# Side-chain replacements in a minibinder against EngB

The target was the probable GTP-binding protein EngB from the Bacteroidota/Chlorobiota group.

Target sequence: MRLFEANFIFSTTDKDNFPNETLPEIAFAGRSNVGKSSFINSIVLRKNLARTSQNPGKTQSINFYNIEDNFILVDLPGFGFAKASKTSRQDWQKLIYEYIRYRNNLKFVAVMIDSRIEPMERDLAFIEWLENEKKNYLIVLTKIDKISASKLNETISQWKYLTAECKYLKEILATSAITRVGRDEFLAILKKFI

Starting binder sequence: SKSEIIEEKFSEVMELVFVQFMGPDKSKIGQKIAEQVIEVWKQKNKEEGKPSEVTEEDLLEALDNLLEILEFMKEELNK

All structures and binding effects described here were predicted by computation, and none was measured experimentally.

## Helix 2 beside the target's Glu118–Met120 loop

The first variant, V40G, replaced a valine in binder helix 2 that rested against target Glu118 and Met120. Predicted affinity increased greatly, and the variant became the parent sequence on which the next was built. Gly40 hardly reached the loop, but binder Trp41 now met target Met120 and hydrogen-bonded to Glu121, while binder Gln43 met target Glu118. Removing the branched side chain probably let the helix settle closer, outweighing lost contacts with target Tyr97, Tyr161 and Glu165.

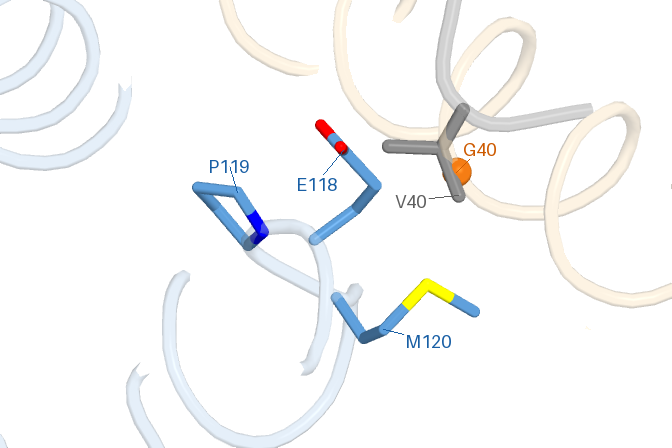
V40G beside target Glu118, Pro119 and Met120, with the old side chain in gray, the new residue in orange and target residues in blue. These views use one predicted model apiece and draw its polar contacts as dashes; the description keeps to bonds found in a majority of the models.

## Helix 3 at the target's basic patch

E68Q altered a helix 3 glutamate that formed salt bridges with target Arg89 and Arg122. Predicted binding was much weaker, and the parent sequence was kept. The binder could not be placed reliably, leaving the new contacts unknown. Because glutamine resembles glutamate in size, loss of the charge was the likely cause.

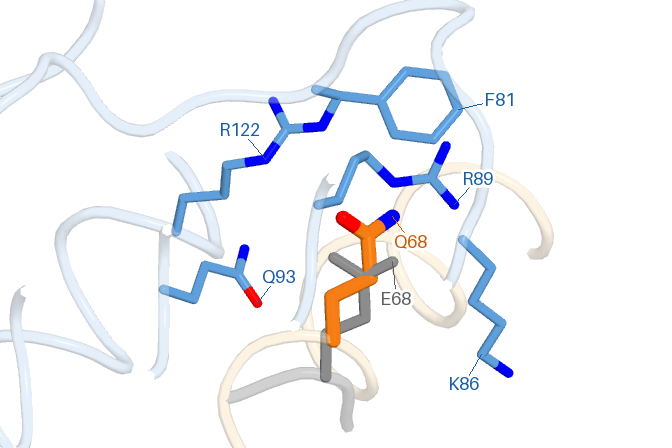
E68Q with nearby target residues, including Lys86, Arg89 and Arg122.

E68S exchanged the same arginine-paired glutamate for serine. The modelled interface deteriorated sharply, so Glu68 stayed. Ser68 found no lasting partner, presumably being too short and lacking the charge to engage the arginines. A salt bridge from binder Glu76 to target Arg101 also disappeared, although one from binder Lys28 to target Glu165 returned.

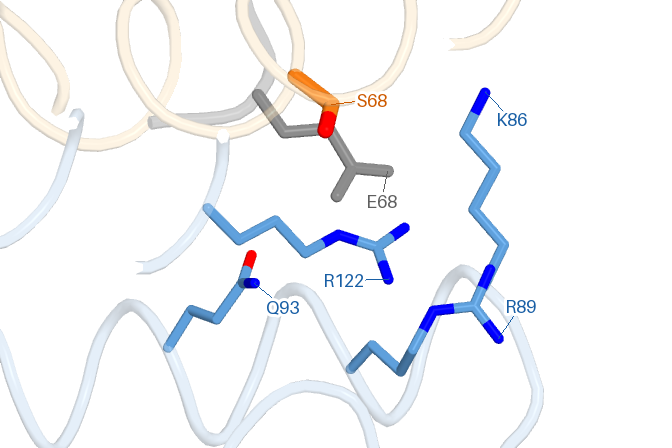
E68S with target Lys86, Arg89, Gln93 and Arg122.

## The central surface, from target Pro119 to Ala125

In helix 2, Q36K replaced a glutamine that hydrogen-bonded to target Glu118 and the Pro119 backbone while lying against Pro119, Leu124 and Leu162. This was predicted to destabilize the complex severely and was not retained. No dependable binding arrangement emerged. Lysine may have been unable to reproduce the amide's hydrogen bonds in these largely nonpolar surroundings.

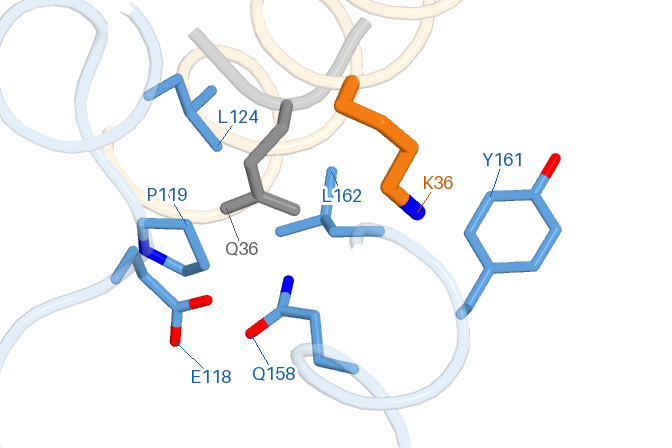
Q36K among target residues including Glu118, Pro119, Leu124 and Leu162.

L66M changed a helix 3 leucine in contact with target Glu121 and Ala125. A large increase in predicted affinity followed, and Met66 entered the parent sequence. It touched the same two residues, and binder Leu70 now also reached target Ala125. The flexible, unbranched methionine may have allowed a snugger fit over this small alanine.

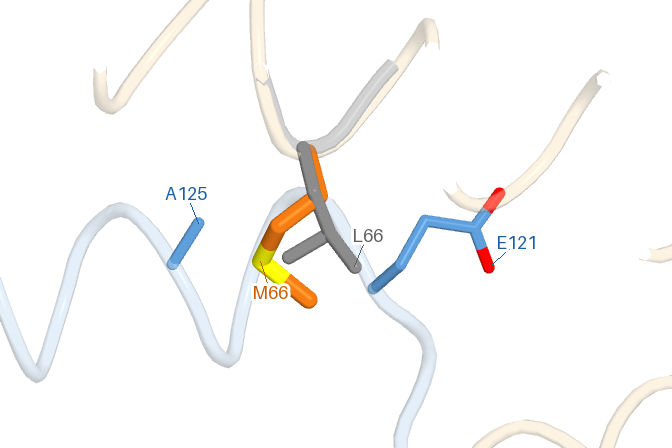
L66M opposite target Glu121 and Ala125.

## Helix 2 near target Glu128 and Leu162

I29V shortened a binder isoleucine that only grazed target Glu128. Predicted binding was essentially unchanged, and Ile29 was kept. Valine lay against Glu128, but a small hydrocarbon evidently had little to offer this acidic neighbour.

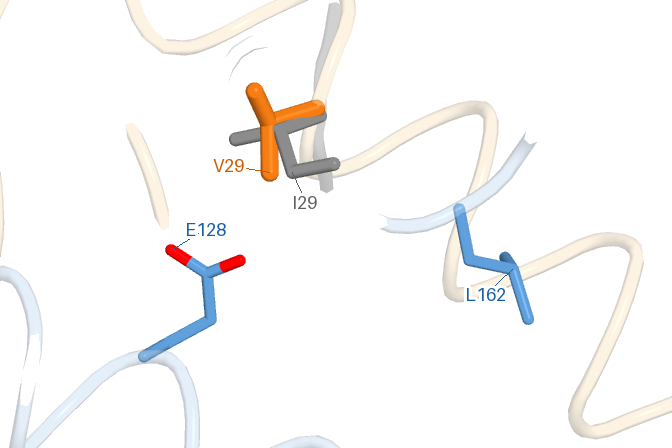
I29V near target Glu128 and Leu162.

Q36K was then made in the parent sequence containing Met66, where binder Gln36 hydrogen-bonded to the target's Pro119 backbone and touched Pro119, Leu124 and Leu162. Predicted affinity decreased steeply, and glutamine remained. Lys36 leaned on target Tyr161 and Leu162 without making the backbone bond, and binder Trp41 lost contact with target Met120. This suggested that the glutamine helped hold helix 2 against the loop.

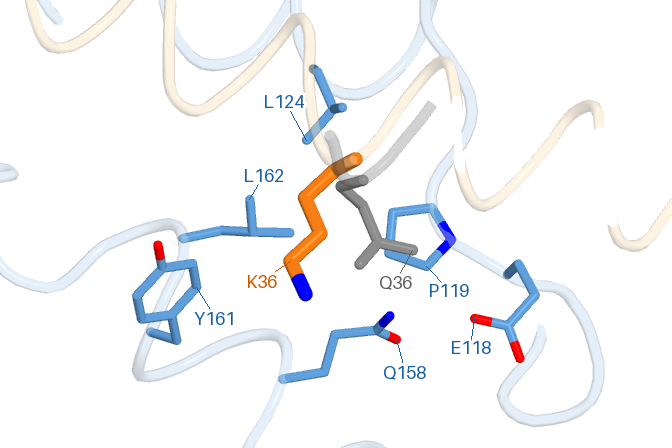
Q36K with target residues including Pro119, Leu124, Tyr161 and Leu162.

## The patch around target Arg89 and Arg122

E68H put histidine in place of the binder glutamate that bridged target Arg89 and Arg122. Predicted binding was weaker, and the variant was set aside. His68 rested against Arg89 but made neither salt bridge, as expected of a mostly neutral ring.

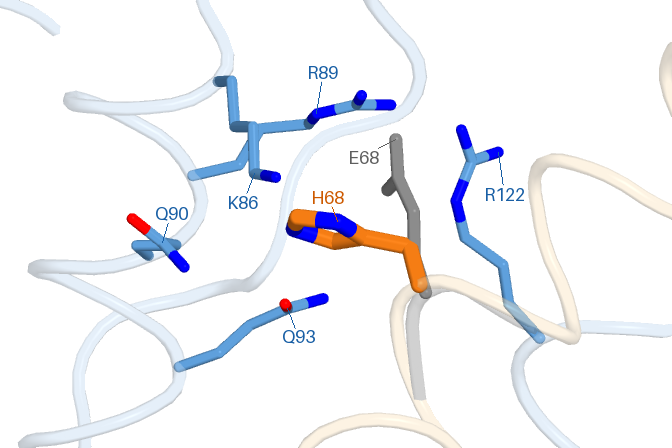
E68H with target Lys86, Arg89, Gln90, Gln93 and Arg122.

E68D shortened that doubly bridged glutamate by one carbon. Predicted affinity held about level, and the parent sequence kept Glu68. Aspartate paired with both target arginines and with Lys86, which also gained a salt bridge to binder Asp64. The extra pairs brought no clear benefit, but the replacements at position 68 together implied that negative charge mattered more than exact length.

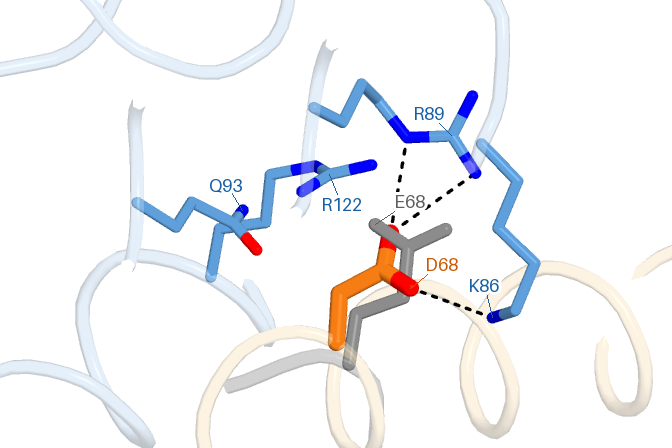
E68D with target Lys86, Arg89, Gln93 and Arg122.

## The target helix bearing Glu121, Ala125 and Glu128

L70V replaced the helix 3 leucine that lay against target Ala125. The modelled interface deteriorated markedly, and leucine was retained. Val70 made no consistent contact with the target, probably because it was too short to span the gap; valine is also less suited to helices.

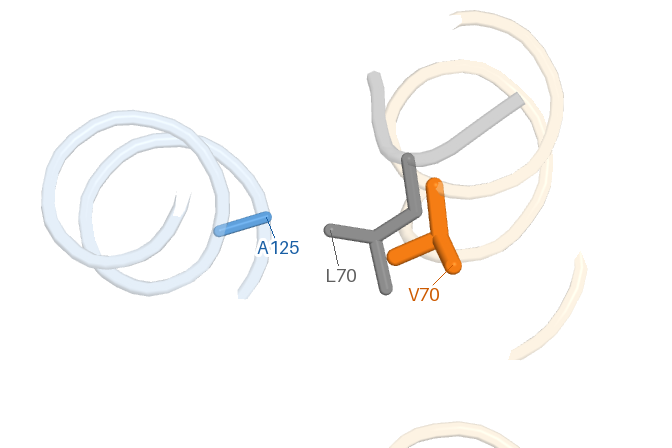
L70V opposite target Ala125.

A62K introduced lysine where a helix 3 alanine sat against target Glu121. The replacement was predicted to destabilize the complex greatly and was dropped. The binder's position became uncertain. Although lysine could in principle pair with glutamate, there may have been too little room for it here.

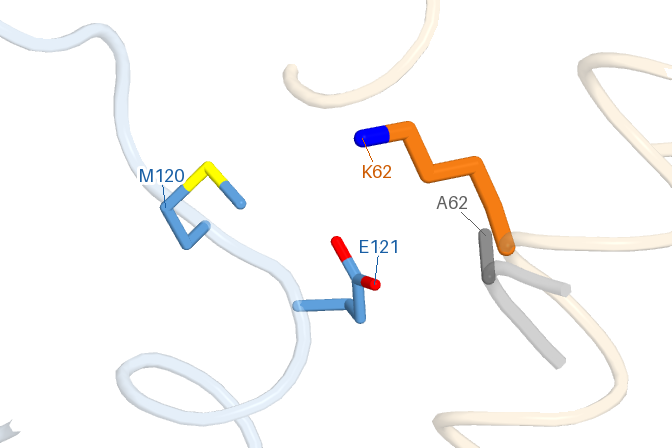
A62K beside target Met120 and Glu121.

In helix 1, M22E replaced a methionine touching target Glu128 and Asn132. Predicted binding was far weaker, so Met22 stayed. The model gave no trustworthy placement from which to read contacts, but repulsion between the new carboxylate and Glu128 was a plausible cause.

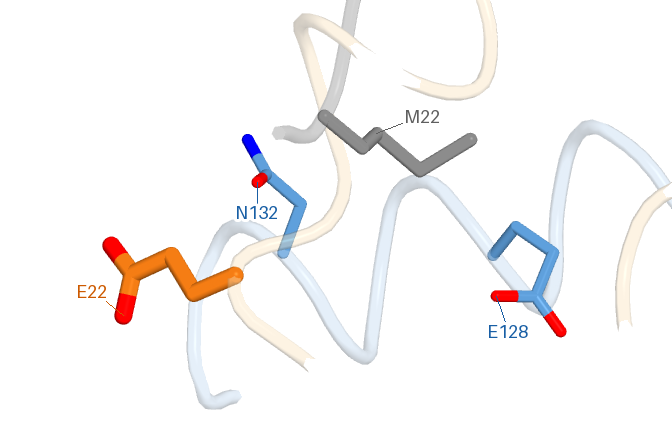
M22E, laid onto the pose of the parent sequence, near target Glu128 and Asn132.

## The region spanning target Glu128, Tyr161 and Glu165

K32I changed a helix 2 lysine that lay along target Tyr161 and hydrogen-bonded to its backbone. There was little change in predicted affinity, and Lys32 was kept. Isoleucine preserved the packing without the hydrogen bond, which suggested that the bond contributed little. Elsewhere, binder Glu76 came close to the like charge of target Glu133.

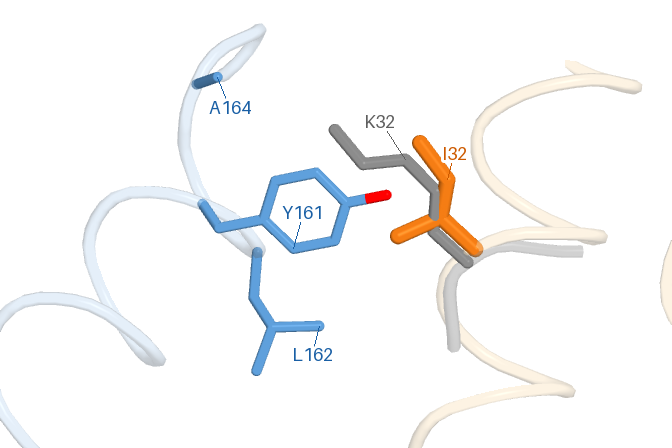
K32I with target Tyr161, Leu162 and Ala164.

L70F placed an aromatic ring at the binder position where leucine touched target Ala125. The modelled interface improved, and the replacement was carried forward. Phe70 covered both Ala125 and target Glu128, while binder Ile33 lost its contact with the latter. Taken with L70V, this pointed to a preference for a large hydrophobic side chain with enough reach.

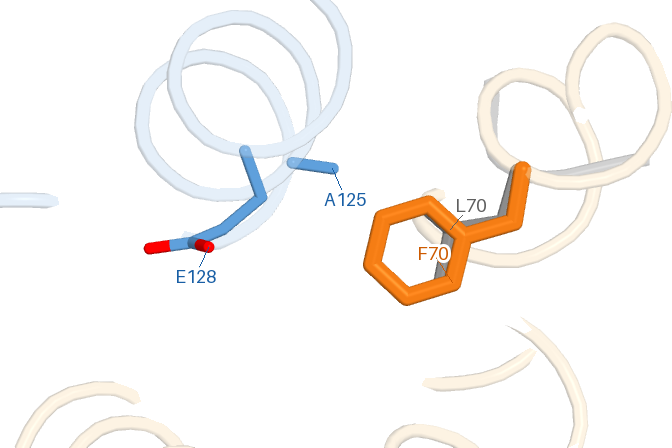
L70F opposite target Ala125 and Glu128.

I29R replaced the helix 2 isoleucine, which at this stage made only glancing contact with target Glu128 and Glu165. Predicted binding was stronger, and Arg29 joined the parent sequence. It lay against Glu128, formed salt bridges with both glutamates and hydrogen-bonded to the backbone of target Leu162. Binder Lys32 also paired with Glu165 and binder Met73 reached Glu128, although binder Glu76 lost its bridge to target Arg101. Arginine probably supplied the length and positive charge that isoleucine and valine both lacked.

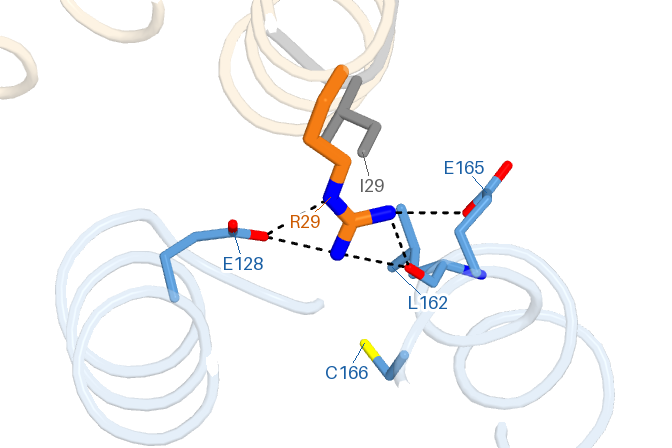
I29R among target Glu128, Leu162, Glu165 and Cys166.

## Helix 2 beside target Met120 and Glu121

G40A added a methyl group to the binder glycine that skimmed target Glu118, Pro119 and Met120. The modelled interface was about as favorable as before, and glycine remained. Alanine touched the loop just as lightly, though binder Trp41 no longer rested on Met120. The site apparently had room for a methyl group, whereas the original valine was probably too bulky.

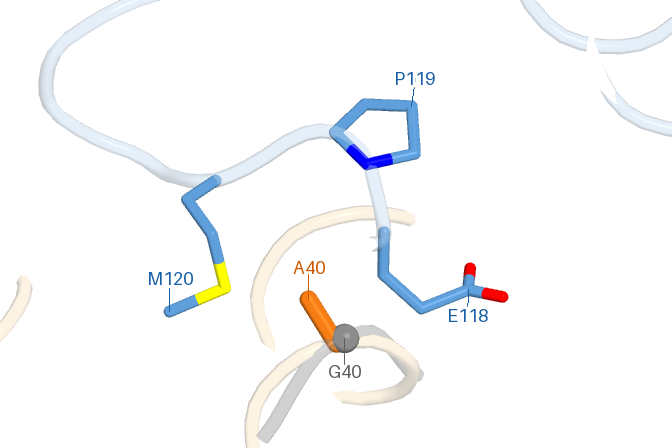
G40A beside target Glu118, Pro119 and Met120.

W41R exchanged the binder tryptophan that lay on target Met120 and hydrogen-bonded to Glu121. Predicted affinity was similar, and the parent sequence kept Trp41. Arginine gave up the Met120 contact and formed a salt bridge with Glu121, so an electrostatic gain may have offset the lost packing.

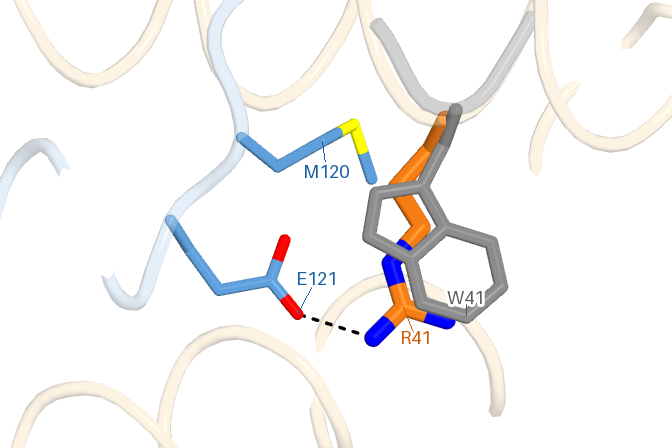
W41R with target Met120 and Glu121.

## The interface as a whole

The best design overall carried V40G+L66M+L70F+I29R. Its predicted binding was much stronger than that of the starting binder, and its interface was modelled with confidence.

Final binder sequence: SKSEIIEEKFSEVMELVFVQFMGPDKSKRGQKIAEQVIEGWKQKNKEEGKPSEVTEEDLLEALDNMLEIFEFMKEELNK

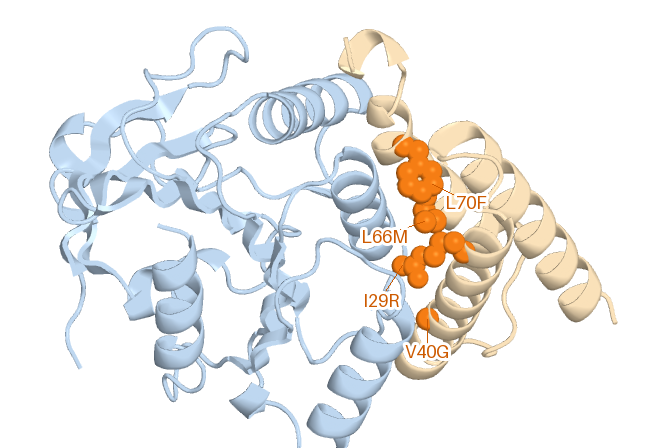
The whole final complex, with the target in pale blue, the binder in pale orange and side chains that differ from the start as orange spheres.

On binder helix 3, the predictions favored hydrophobic cover over target Ala125, with flexible methionine at position 66 and a large side chain such as phenylalanine at 70. They also favored a small alanine at 62, against target Glu121, and either acidic residue at 68, facing target Arg89 and Arg122. On helix 2, they favored arginine at 29 between target Glu128 and Glu165, glutamine at 36 to bond with the target's Pro119 backbone, and glycine or alanine at 40 beside the same loop. Binder positions 32 and 41 were more permissive, accepting isoleucine and arginine, respectively.

The choices to avoid in the binder, according to these predictions, were valine at 40 or 70, an uncharged residue at 68, lysine at 36 or 62, and glutamate in place of Met22 near target Glu128. Added charge appeared most useful where the side chain had both room and oppositely charged partners, and displaced no established contact.